Client: My target is a CHRD domain-containing protein from leotiomyceta: MKFTTTAAVASLAAVSAALPTDKIDYTPKGGWGSIDWTKIAYPEGTGANLPKYPPGTGENLPSYPPATGGSNAPPVSMPTIGSPFVFTSYYEVKATPDQVVNGTTPTGGLAGASGLYRLAFNSAENVVCYNITLYNFSGDFSSPALTATHIHEAARGASGPPRIAFPNPVDIGGGMRRSIGCAQGPFRTGINGTDGQDSGNGFTVSRIEANPGAFFADVHSSLAVPGAVRGQLA

The starting binder is a nanobody: QVQLVESGGGLVQPGGSLRLSCAASGFTFSSYSMTWVRQAPGKGPEWIAVIHTDGGPSRTDSTKGRFTISRDNAKNTLYLQMTSLKPEDTALYYCAKIDTLSLSLQYRGPGTQVTVSS

The two are predicted to dock like this:
Amino acid sequence: MKFTTTAAVASLAAVSAALPTDKIDYTPKGGWGSIDWTKIAYPEGTGANLPKYPPGTGENLPSYPPATGGSNAPPVSMPTIGSPFVFTSYYEVKATPDQVVNGTTPTGGLAGASGLYRLAFNSAENVVCYNITLYNFSGDFSSPALTATHIHEAARGASGPPRIAFPNPVDIGGGMRRSIGCAQGPFRTGINGTDGQDSGNGFTVSRIEANPGAFFADVHSSLAVPGAVRGQLA
Amino acid sequence: QVQLVESGGGLVQPGGSLRLSCAASGFTFSSYSMTWVRQAPGKGPEWIAVIHTDGGPSRTDSTKGRFTISRDNAKNTLYLQMTSLKPEDTALYYCAKIDTLSLSLQYRGPGTQVTVSS
């Protein structure tokens, strides 16, 4: 697979989860100082078109600092060793309807739908970059959370709190919807626990790296409220 | 055990108003975000509004500003003020408790019917 750095912020490779990390150049066009992480592009019906995000989430993420030294970022042609930003882990998650549960009871999800979640983390910066594709999603995105597209914390076959809410995938034709971007913690989900705190409060992507089998990716539909499709990260 | 009992539904003419109430017991109401959900015949559930513990709403505006969610933590009561009602608002209206472990409708009341018809 070819990866090009034309108009998009870094995209995950679609081929294999075993891509050599030392050979992947994640340096954006124009250098790392050219990225404004607080201005993640949100597709229509997501991000900028949602209710205002709480501070530190969505479009309200802290600004990415300017390039070191107060001048331009290091030249883009200095790509490999010394890059200020790399991903610490990569996950490719195949989400299917048969993995969806309510509590521990299988629901069957949204028959005929599927999802492919390509996720890259930088745990030192608490960043997730995502390339999420849904196939044959029907109904409306439906969740009490800020969005209907999530990472949850639970073992396979169990339910658990959302930890990250992504912008909902938008229609790109051909029966597909897609959500592409990056987000930096602190994360917000819009779901509060018994302590009155957002379920994403204090969550760090390093917890996913420590035990990826304790996390799953999903999306919720008005036709499958407990979830349309689900996949564990490991 | 979580108990939620909705009331205030009924038959109303188009353009009318209703105020739905939801009496909560069996949990610490002030510690949870609450929501109103409706389900029309032949359709899936639609999340109308969410209200956080501090009274701040967090939600989509599927009703174009015609419905207002509120809560009174001292009375353990959730409200939905509905105005400018239309026939397409005809549905069974549920209140539901949101918790971190479930985003499903398992912690909901039996609902109150709203029918908008001339």
């Amino acid at each position: 697979m070819k990866f090009t750095t034309t108009a998009a912020v870094a995209s995950l490779a679609a081929v294999s989860a075993a891509l050599p990390t030392d050979k992947i150049d994640y340096t954006p066009k124009g250098g790392w100082g050219s990225i404004d992480w607080t201005k993640i592009a949100y597709p229509e019906g997501t991000g900028a078109n949602l209710p205002k995000y709480p501070p530190g989430t969505g479009e309200n993420l802290p600004s990415y600092p300017p390039a070191t030294g107060g001048s331009n970022a290091p030249p883009v042609s200095m790509p490999t060793i010394g890059s200020p930003f790399v991903f610490t882990s990569y996950y490719e998650v195949k989400a299917t309807p048969d993995q969806v549960v309510n509590g521990t009871t299988p629901t069957g999800g949204l028959a005929g739908a599927s999802g492919l979640y390509r996720l890259a983390f930088n745990s030192a910066e608490n960043v997730v970059c995502y390339n999420i594709t849904l196939y044959n999603f029907s109904g409306d995105f439906s969740s009490p959370a800020l969005t209907a597209t999530h990472i949850h914390e639970a073992a396979r076959g169990a339910s658990g709190p959302p930890r990250i809410a992504f912008p909902n995938p938008v229609d790109i034709g051909g029966g597909m919807r897609r959500s592409i971007g990056c987000a930096q913690g602190p994360f917000r989900t819009g779901i509060n626990g018994t302590d009155g705190q957002d379920s994403g409060n204090g969550f760090t992507v390093s917890r996913i790296e420590a035990n990826p089998g304790a996390f799953f990716a999903d999306v919720h539909s008005s036709l499958a409220v407990p979830g349309a499709v689900r996949g564990q990260l490991a | 055990q979580v108990q939620l009992v909705e009331s205030g539904g009924g038959l109303v003419q188009p353009g009318g108003s209703l105020r739905l109430s939801c009496a909560a017991s069996g949990f610490t109401f002030s510690s949870y975000s609450m929501t109103w959900v409706r389900q029309a015949p032949g359709k899936g559930p639609e999340w109308i509004a969410v209200i956080h513990t501090d009274g701040g709403p967090s939600r989509t505006d599927s009703t174009k500003g015609r419905f207002t969610i509120s809560r009174d933590n001292a009375k353990n009561t959730l409200y939905l003020q509905m105005t400018s009602l239309k026939p397409e608002d005809t549905a069974l209206y549920y209140c539901a408790k949101i918790d971190t472990l479930s985003l499903s409708l398992q912690y909901r009341g039996p609902g109150t019917q709203v029918t908008v018809s001339s």

How does it sit, numbering each chain sequentially?

Consultant: All structures and binding changes here are computed, not measured. The binder's Trp47 (framework), Val50 (CDR2), Ile98 and Leu103 (both CDR3) gather around target Pro144. Trp47 also hydrogen-bonds to target Ser142. Elsewhere, binder Tyr32 rests on target Thr194, and binder Pro45 on target Val225.

Client: Call the best design so far the parent. L103I changes a leucine that contacts target Pro144, His152, Pro162 and Ile191. Does this variant bind more tightly than the parent?

Consultant: No; predicted binding is far weaker, with no reliable pose. Isoleucine is just as hydrophobic but branches nearer the backbone, so shape probably matters here.

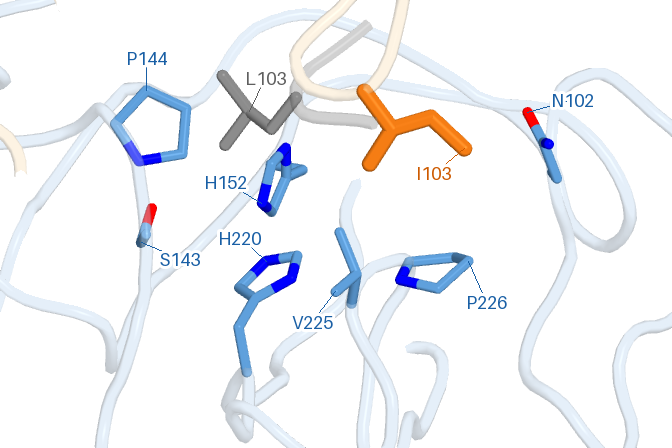
L103I, old side chain gray and new orange, with target residues in blue, including Pro144, His152 and His220. These views use one predicted model apiece and draw its polar contacts as dashes; the text counts only contacts that most of the models share.

Client: L103N puts an amide in place of that same leucine. Does it outperform the parent?

Consultant: No, it is predicted to underperform badly and cannot be placed with confidence. A polar amide likely suits the target's proline and isoleucine surfaces poorly.

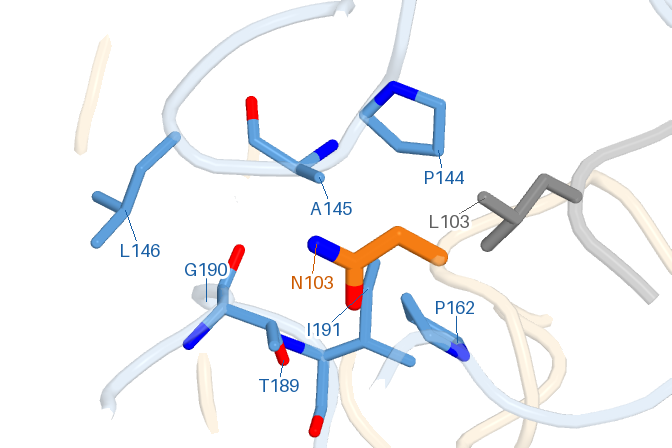
L103N overlaid on the earlier pose, near target Pro144, Pro162 and Ile191.

Client: Arg59 in CDR2 has no steady contact with the target. Rate R59E: helps, hurts, or neutral?

Consultant: It hurts greatly in the prediction, leaving no dependable pose. Charge reversal may be responsible, but the parent's contacts don't explain it.

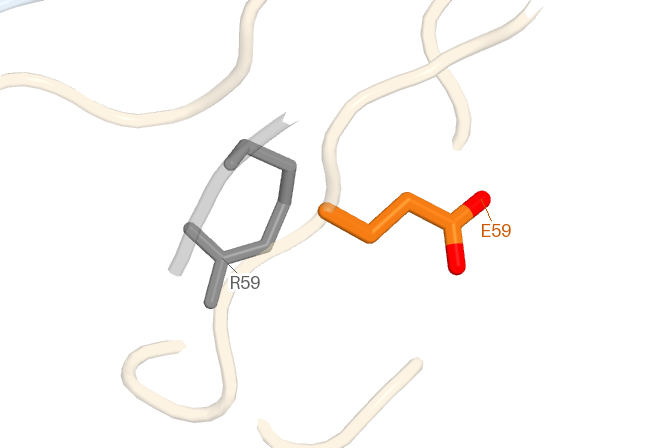
R59E overlaid on the earlier pose, with no target residue close enough to draw.

Client: In CDR1, Ser33 grazes target Asn192, while CDR3's Thr100 skims the target loops Gly160 to Pro162 and Ile191 to Gly193. Does S33A/T100D bind more tightly?

Consultant: No; modelled binding is much weaker and the placement uncertain. Either the hydroxyl lost at 33 or the charge added at 100 could be the cause.

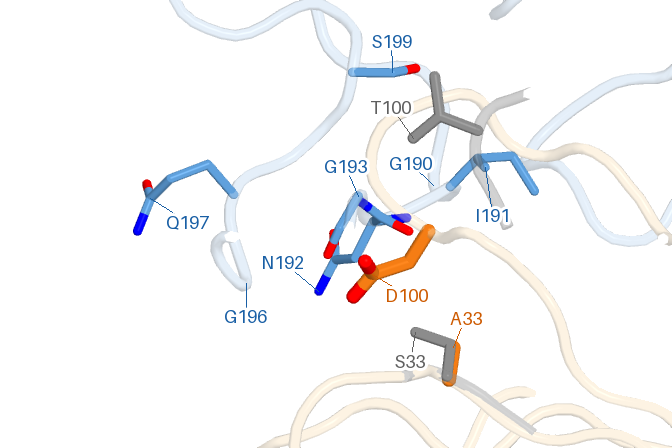
S33A/T100D overlaid on the earlier pose, near target Ile191, Asn192 and Gly193.

Client: T100Y changes only that lightly touching threonine. Does it outperform the parent?

Consultant: Yes, it is predicted to outperform, and it becomes the parent. Tyr100 lies against target Pro161 and Gly193, so its greater reach seems to turn glancing contacts into real packing.

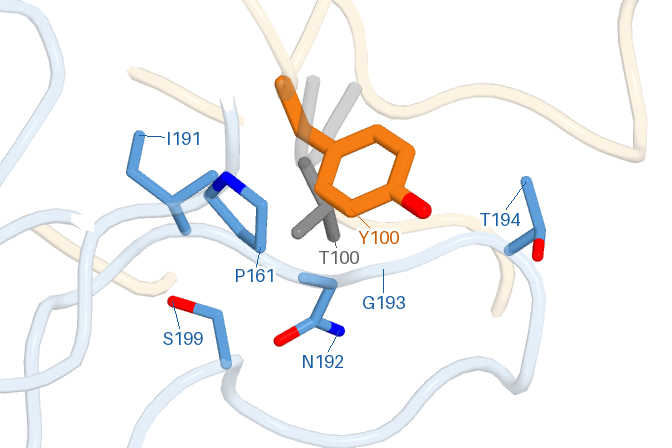
T100Y with target Pro161, Gly193 and Thr194.

Client: Ser58 in CDR2 sits against target Gly190 and hydrogen-bonds to its backbone. Gln106 in CDR3 hydrogen-bonds to target Asn102. How do you rate S58T/Q106D?

Consultant: It helps predicted binding, and both mutations carry forward. Thr58 has no steady contact, Asp106 keeps the bond to target Asn102, and binder Leu103 gains contact with target His220. A carboxylate may accept that hydrogen bond better, but neither mutation can be credited alone.

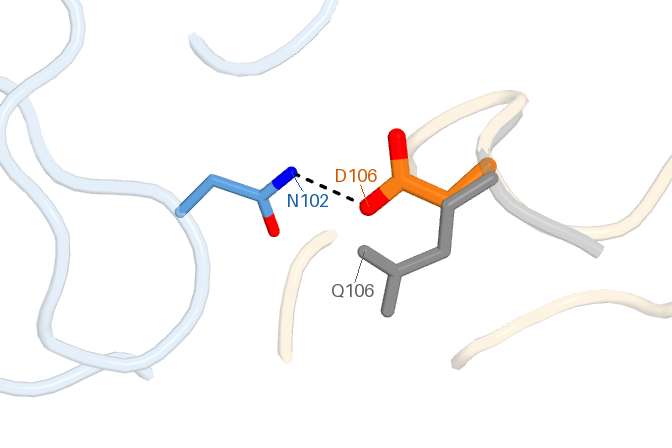
Q106D with target Asn102.

Client: Ser104 in CDR3 only brushes target Asn102, Val225 and Pro226. Does S104P tighten binding?

Consultant: No; binding is expected to be far weaker, and no convincing pose emerges. Proline restricts the backbone and removes its amide hydrogen, which may distort the loop beside binder Leu103.

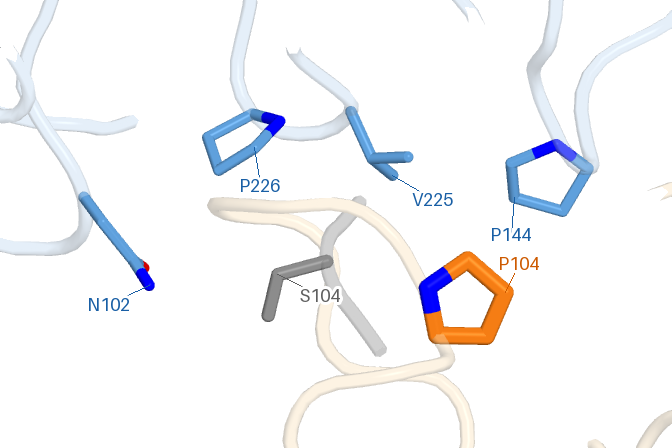
S104P overlaid on the earlier pose, near target Asn102, Val225 and Pro226.

Client: Leu105 in CDR3 leans on target Val225. Does L105F outperform the parent?

Consultant: No, it underperforms by a wide computed margin. Phe105 still meets target Val225, so the contacts don't explain the loss. The rigid ring may simply fit less well.

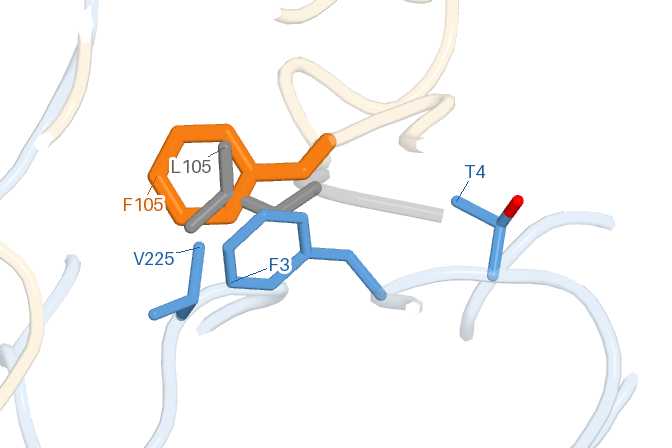
L105F with target Phe3, Thr4 and Val225.

Client: The binder's Ser102, in CDR3, hydrogen-bonds to the target's Asn102. Does S102T help, hurt, or do neither?

Consultant: It helps, by prediction, and joins the parent. Thr102 packs against that asparagine in place of the hydrogen bond. Its extra methyl may improve the fit or steady the loop.

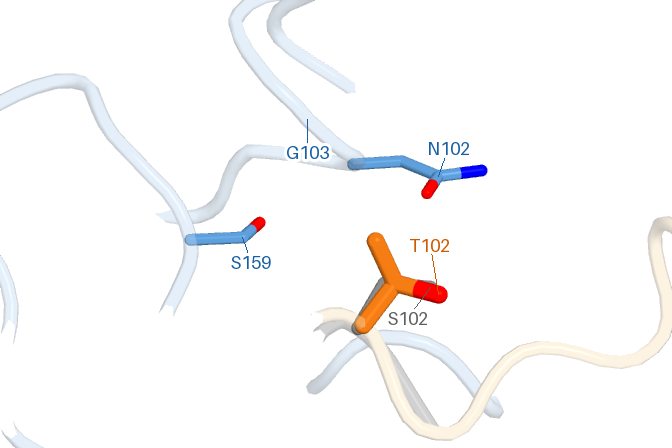
S102T with target Asn102, Gly103 and Ser159.

Client: Binder Val50 and Leu103 both touch target Pro144, and the leucine also meets target His152, Pro162, Ile191 and His220. Does V50M/L103V bind more tightly?

Consultant: No; computed binding is far weaker, without a trustworthy pose. Methionine could crowd the site, or valine could fall short of leucine's partners. The pair doesn't separate these effects.

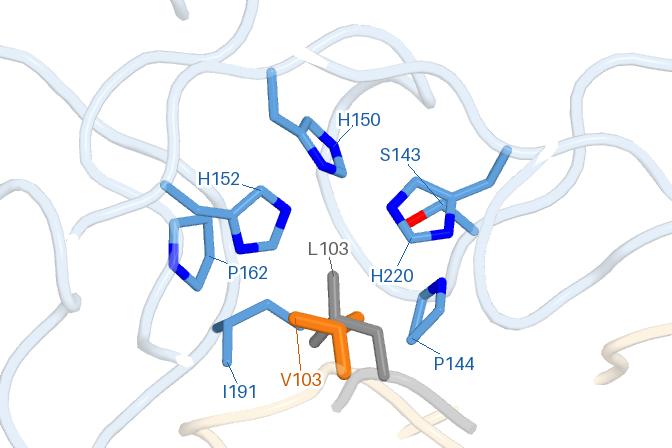
L103V with target Pro144, His152, Pro162, Ile191 and His220.

Client: Binder Tyr100 now rests on target Pro161, Gly193 and Thr194. Does Y100H do better than the parent?

Consultant: No, it is predicted to do far worse, and its pose is unresolved. The smaller, more polar ring apparently cannot stand in for tyrosine.

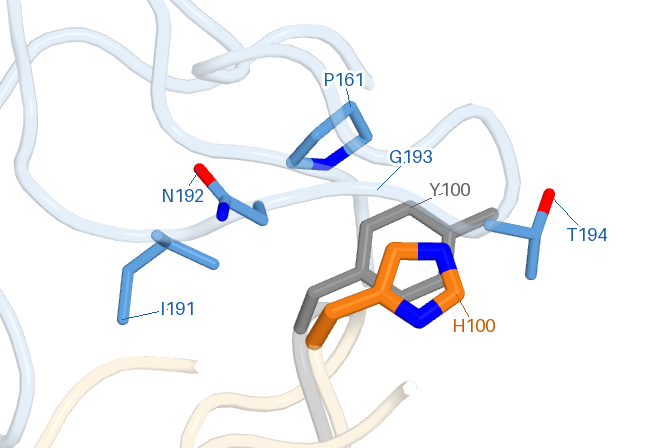
Y100H with target Pro161, Gly193 and Thr194.

Client: Binder Thr102 lies against target Asn102, and binder Ser104 still just brushes the target. What is your rating of T102S/S104G?

Consultant: It hurts predicted binding severely, and no clear pose remains. It undoes the favorable threonine, and glycine may loosen the loop, but each mutation's share is unknown.

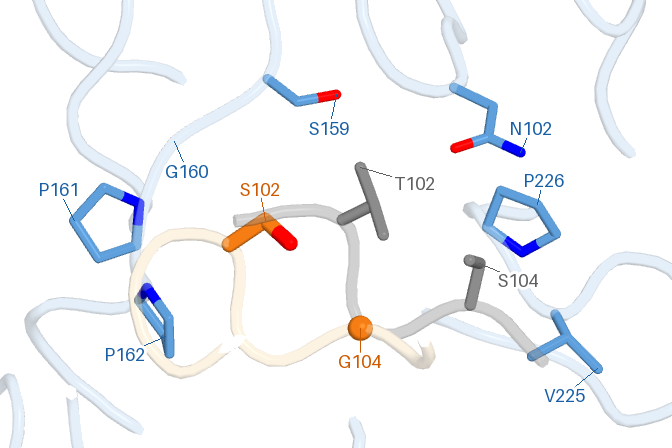
T102S/S104G overlaid on the earlier pose, near target Asn102, Val225 and Pro226.

Client: Y100E puts an acid in place of the tyrosine touching target Pro161, Gly193 and Thr194. Is binding tighter?

Consultant: No, predicted binding is essentially unchanged, so Tyr100 stays. Glu100 packs only against target Gly193. A ring therefore seems dispensable. Perhaps flexible glutamate adapts where histidine cannot, though the contacts don't settle that.

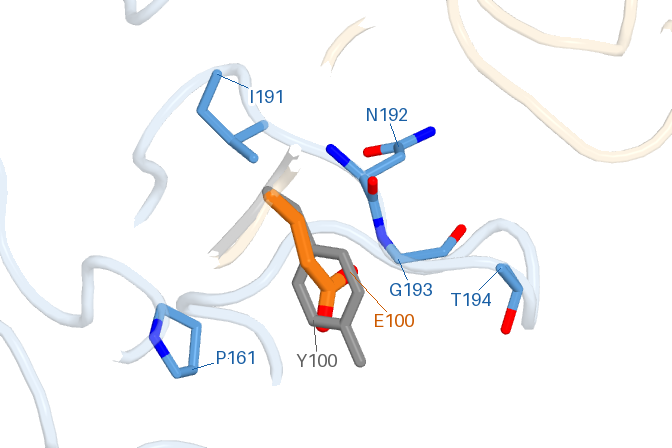
Y100E with target Pro161, Gly193 and Thr194.

Client: L103S shortens the leucine nestled among target Pro144, His152, Pro162, Ile191 and His220. Does it outperform the parent?

Consultant: No, it underperforms heavily in the prediction, with no reliable placement. Small, polar serine presumably leaves that pocket unfilled.

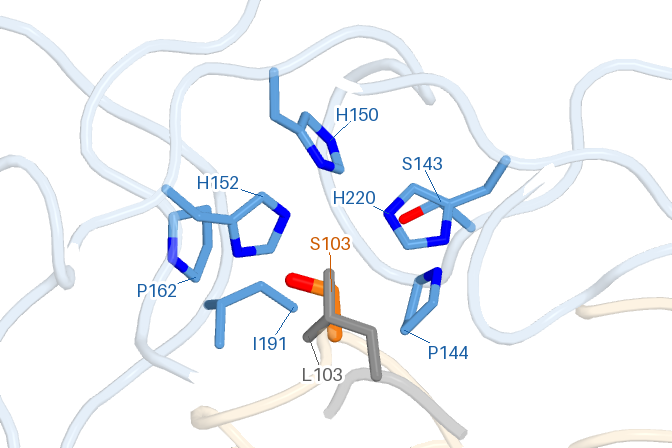
L103S with target Pro144, His152, Pro162, Ile191 and His220.

Client: Binder Thr58 now grazes target Leu146 and Gly190. Is T58A helpful, harmful, or neutral?

Consultant: Neutral, as modelled, so the parent keeps Thr58. Alanine lightly touches the same residues plus target Arg188, suggesting that threonine's side chain contributes little.

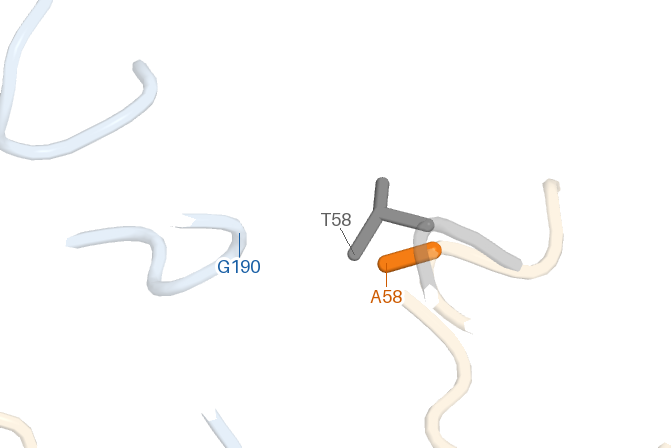
T58A with target Gly190.

Client: His52 in CDR2 sits against target Asn192. Does H52T bind more tightly than the parent?

Consultant: No; predicted binding is far weaker. Thr52 still contacts that asparagine, so no lost partner explains it. The histidine ring may cover the amide more fully.

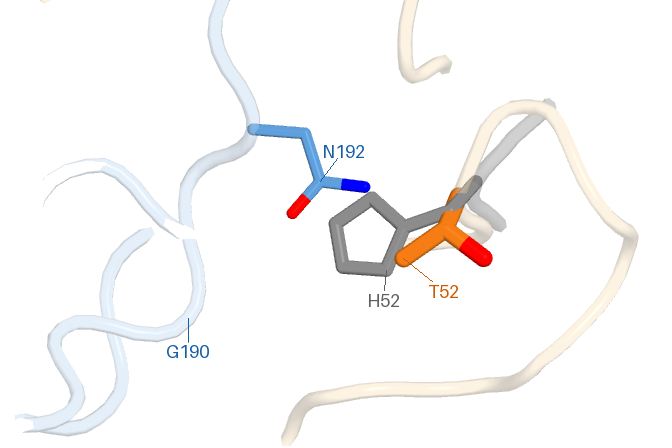
H52T with target Gly190 and Asn192.

Client: Which design ranks best overall?

Consultant: The S58T/T100Y/S102T/Q106D variant, which has a confidently modelled interface and is predicted to bind far better than the start: QVQLVESGGGLVQPGGSLRLSCAASGFTFSSYSMTWVRQAPGKGPEWIAVIHTDGGPTRTDSTKGRFTISRDNAKNTLYLQMTSLKPEDTALYYCAKIDYLTLSLDYRGPGTQVTVSS

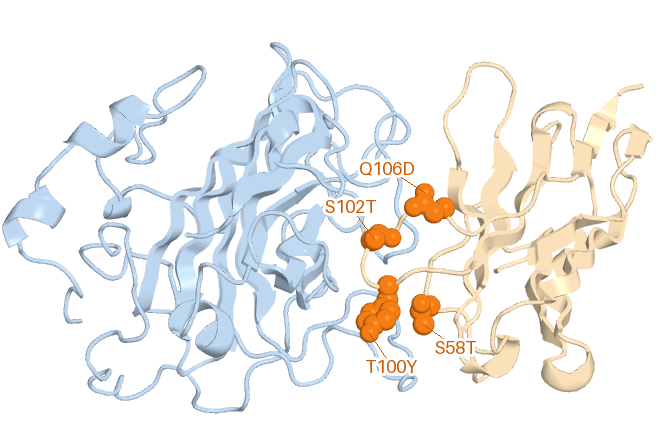
The whole final complex, target pale blue and binder pale orange, with side chains that differ from the start as orange spheres.

Client: What does this target want from a binder?

Consultant: The predictions favor a hydrophobic cluster of binder Trp47, Val50, Ile98 and Leu103 around target Pro144. Position 103 seems to need leucine's particular shape, since even isoleucine fares poorly.

Around that core, they favor tyrosine or glutamate at binder 100, reaching target Gly193, and threonine at binder 102 against target Asn102. Binder Asp106 hydrogen-bonds to that same asparagine, though its benefit is seen only together with S58T. They also favor keeping binder His52, Leu105 and Arg59, and in the best design that arginine hydrogen-bonds to the backbone of target Ser143. Binder position 58 accepts threonine or alanine.

On the binder, the predictions argue against small polar residues at 103, histidine at 100, proline at 104, phenylalanine at 105, threonine at 52 and charge reversal at 59.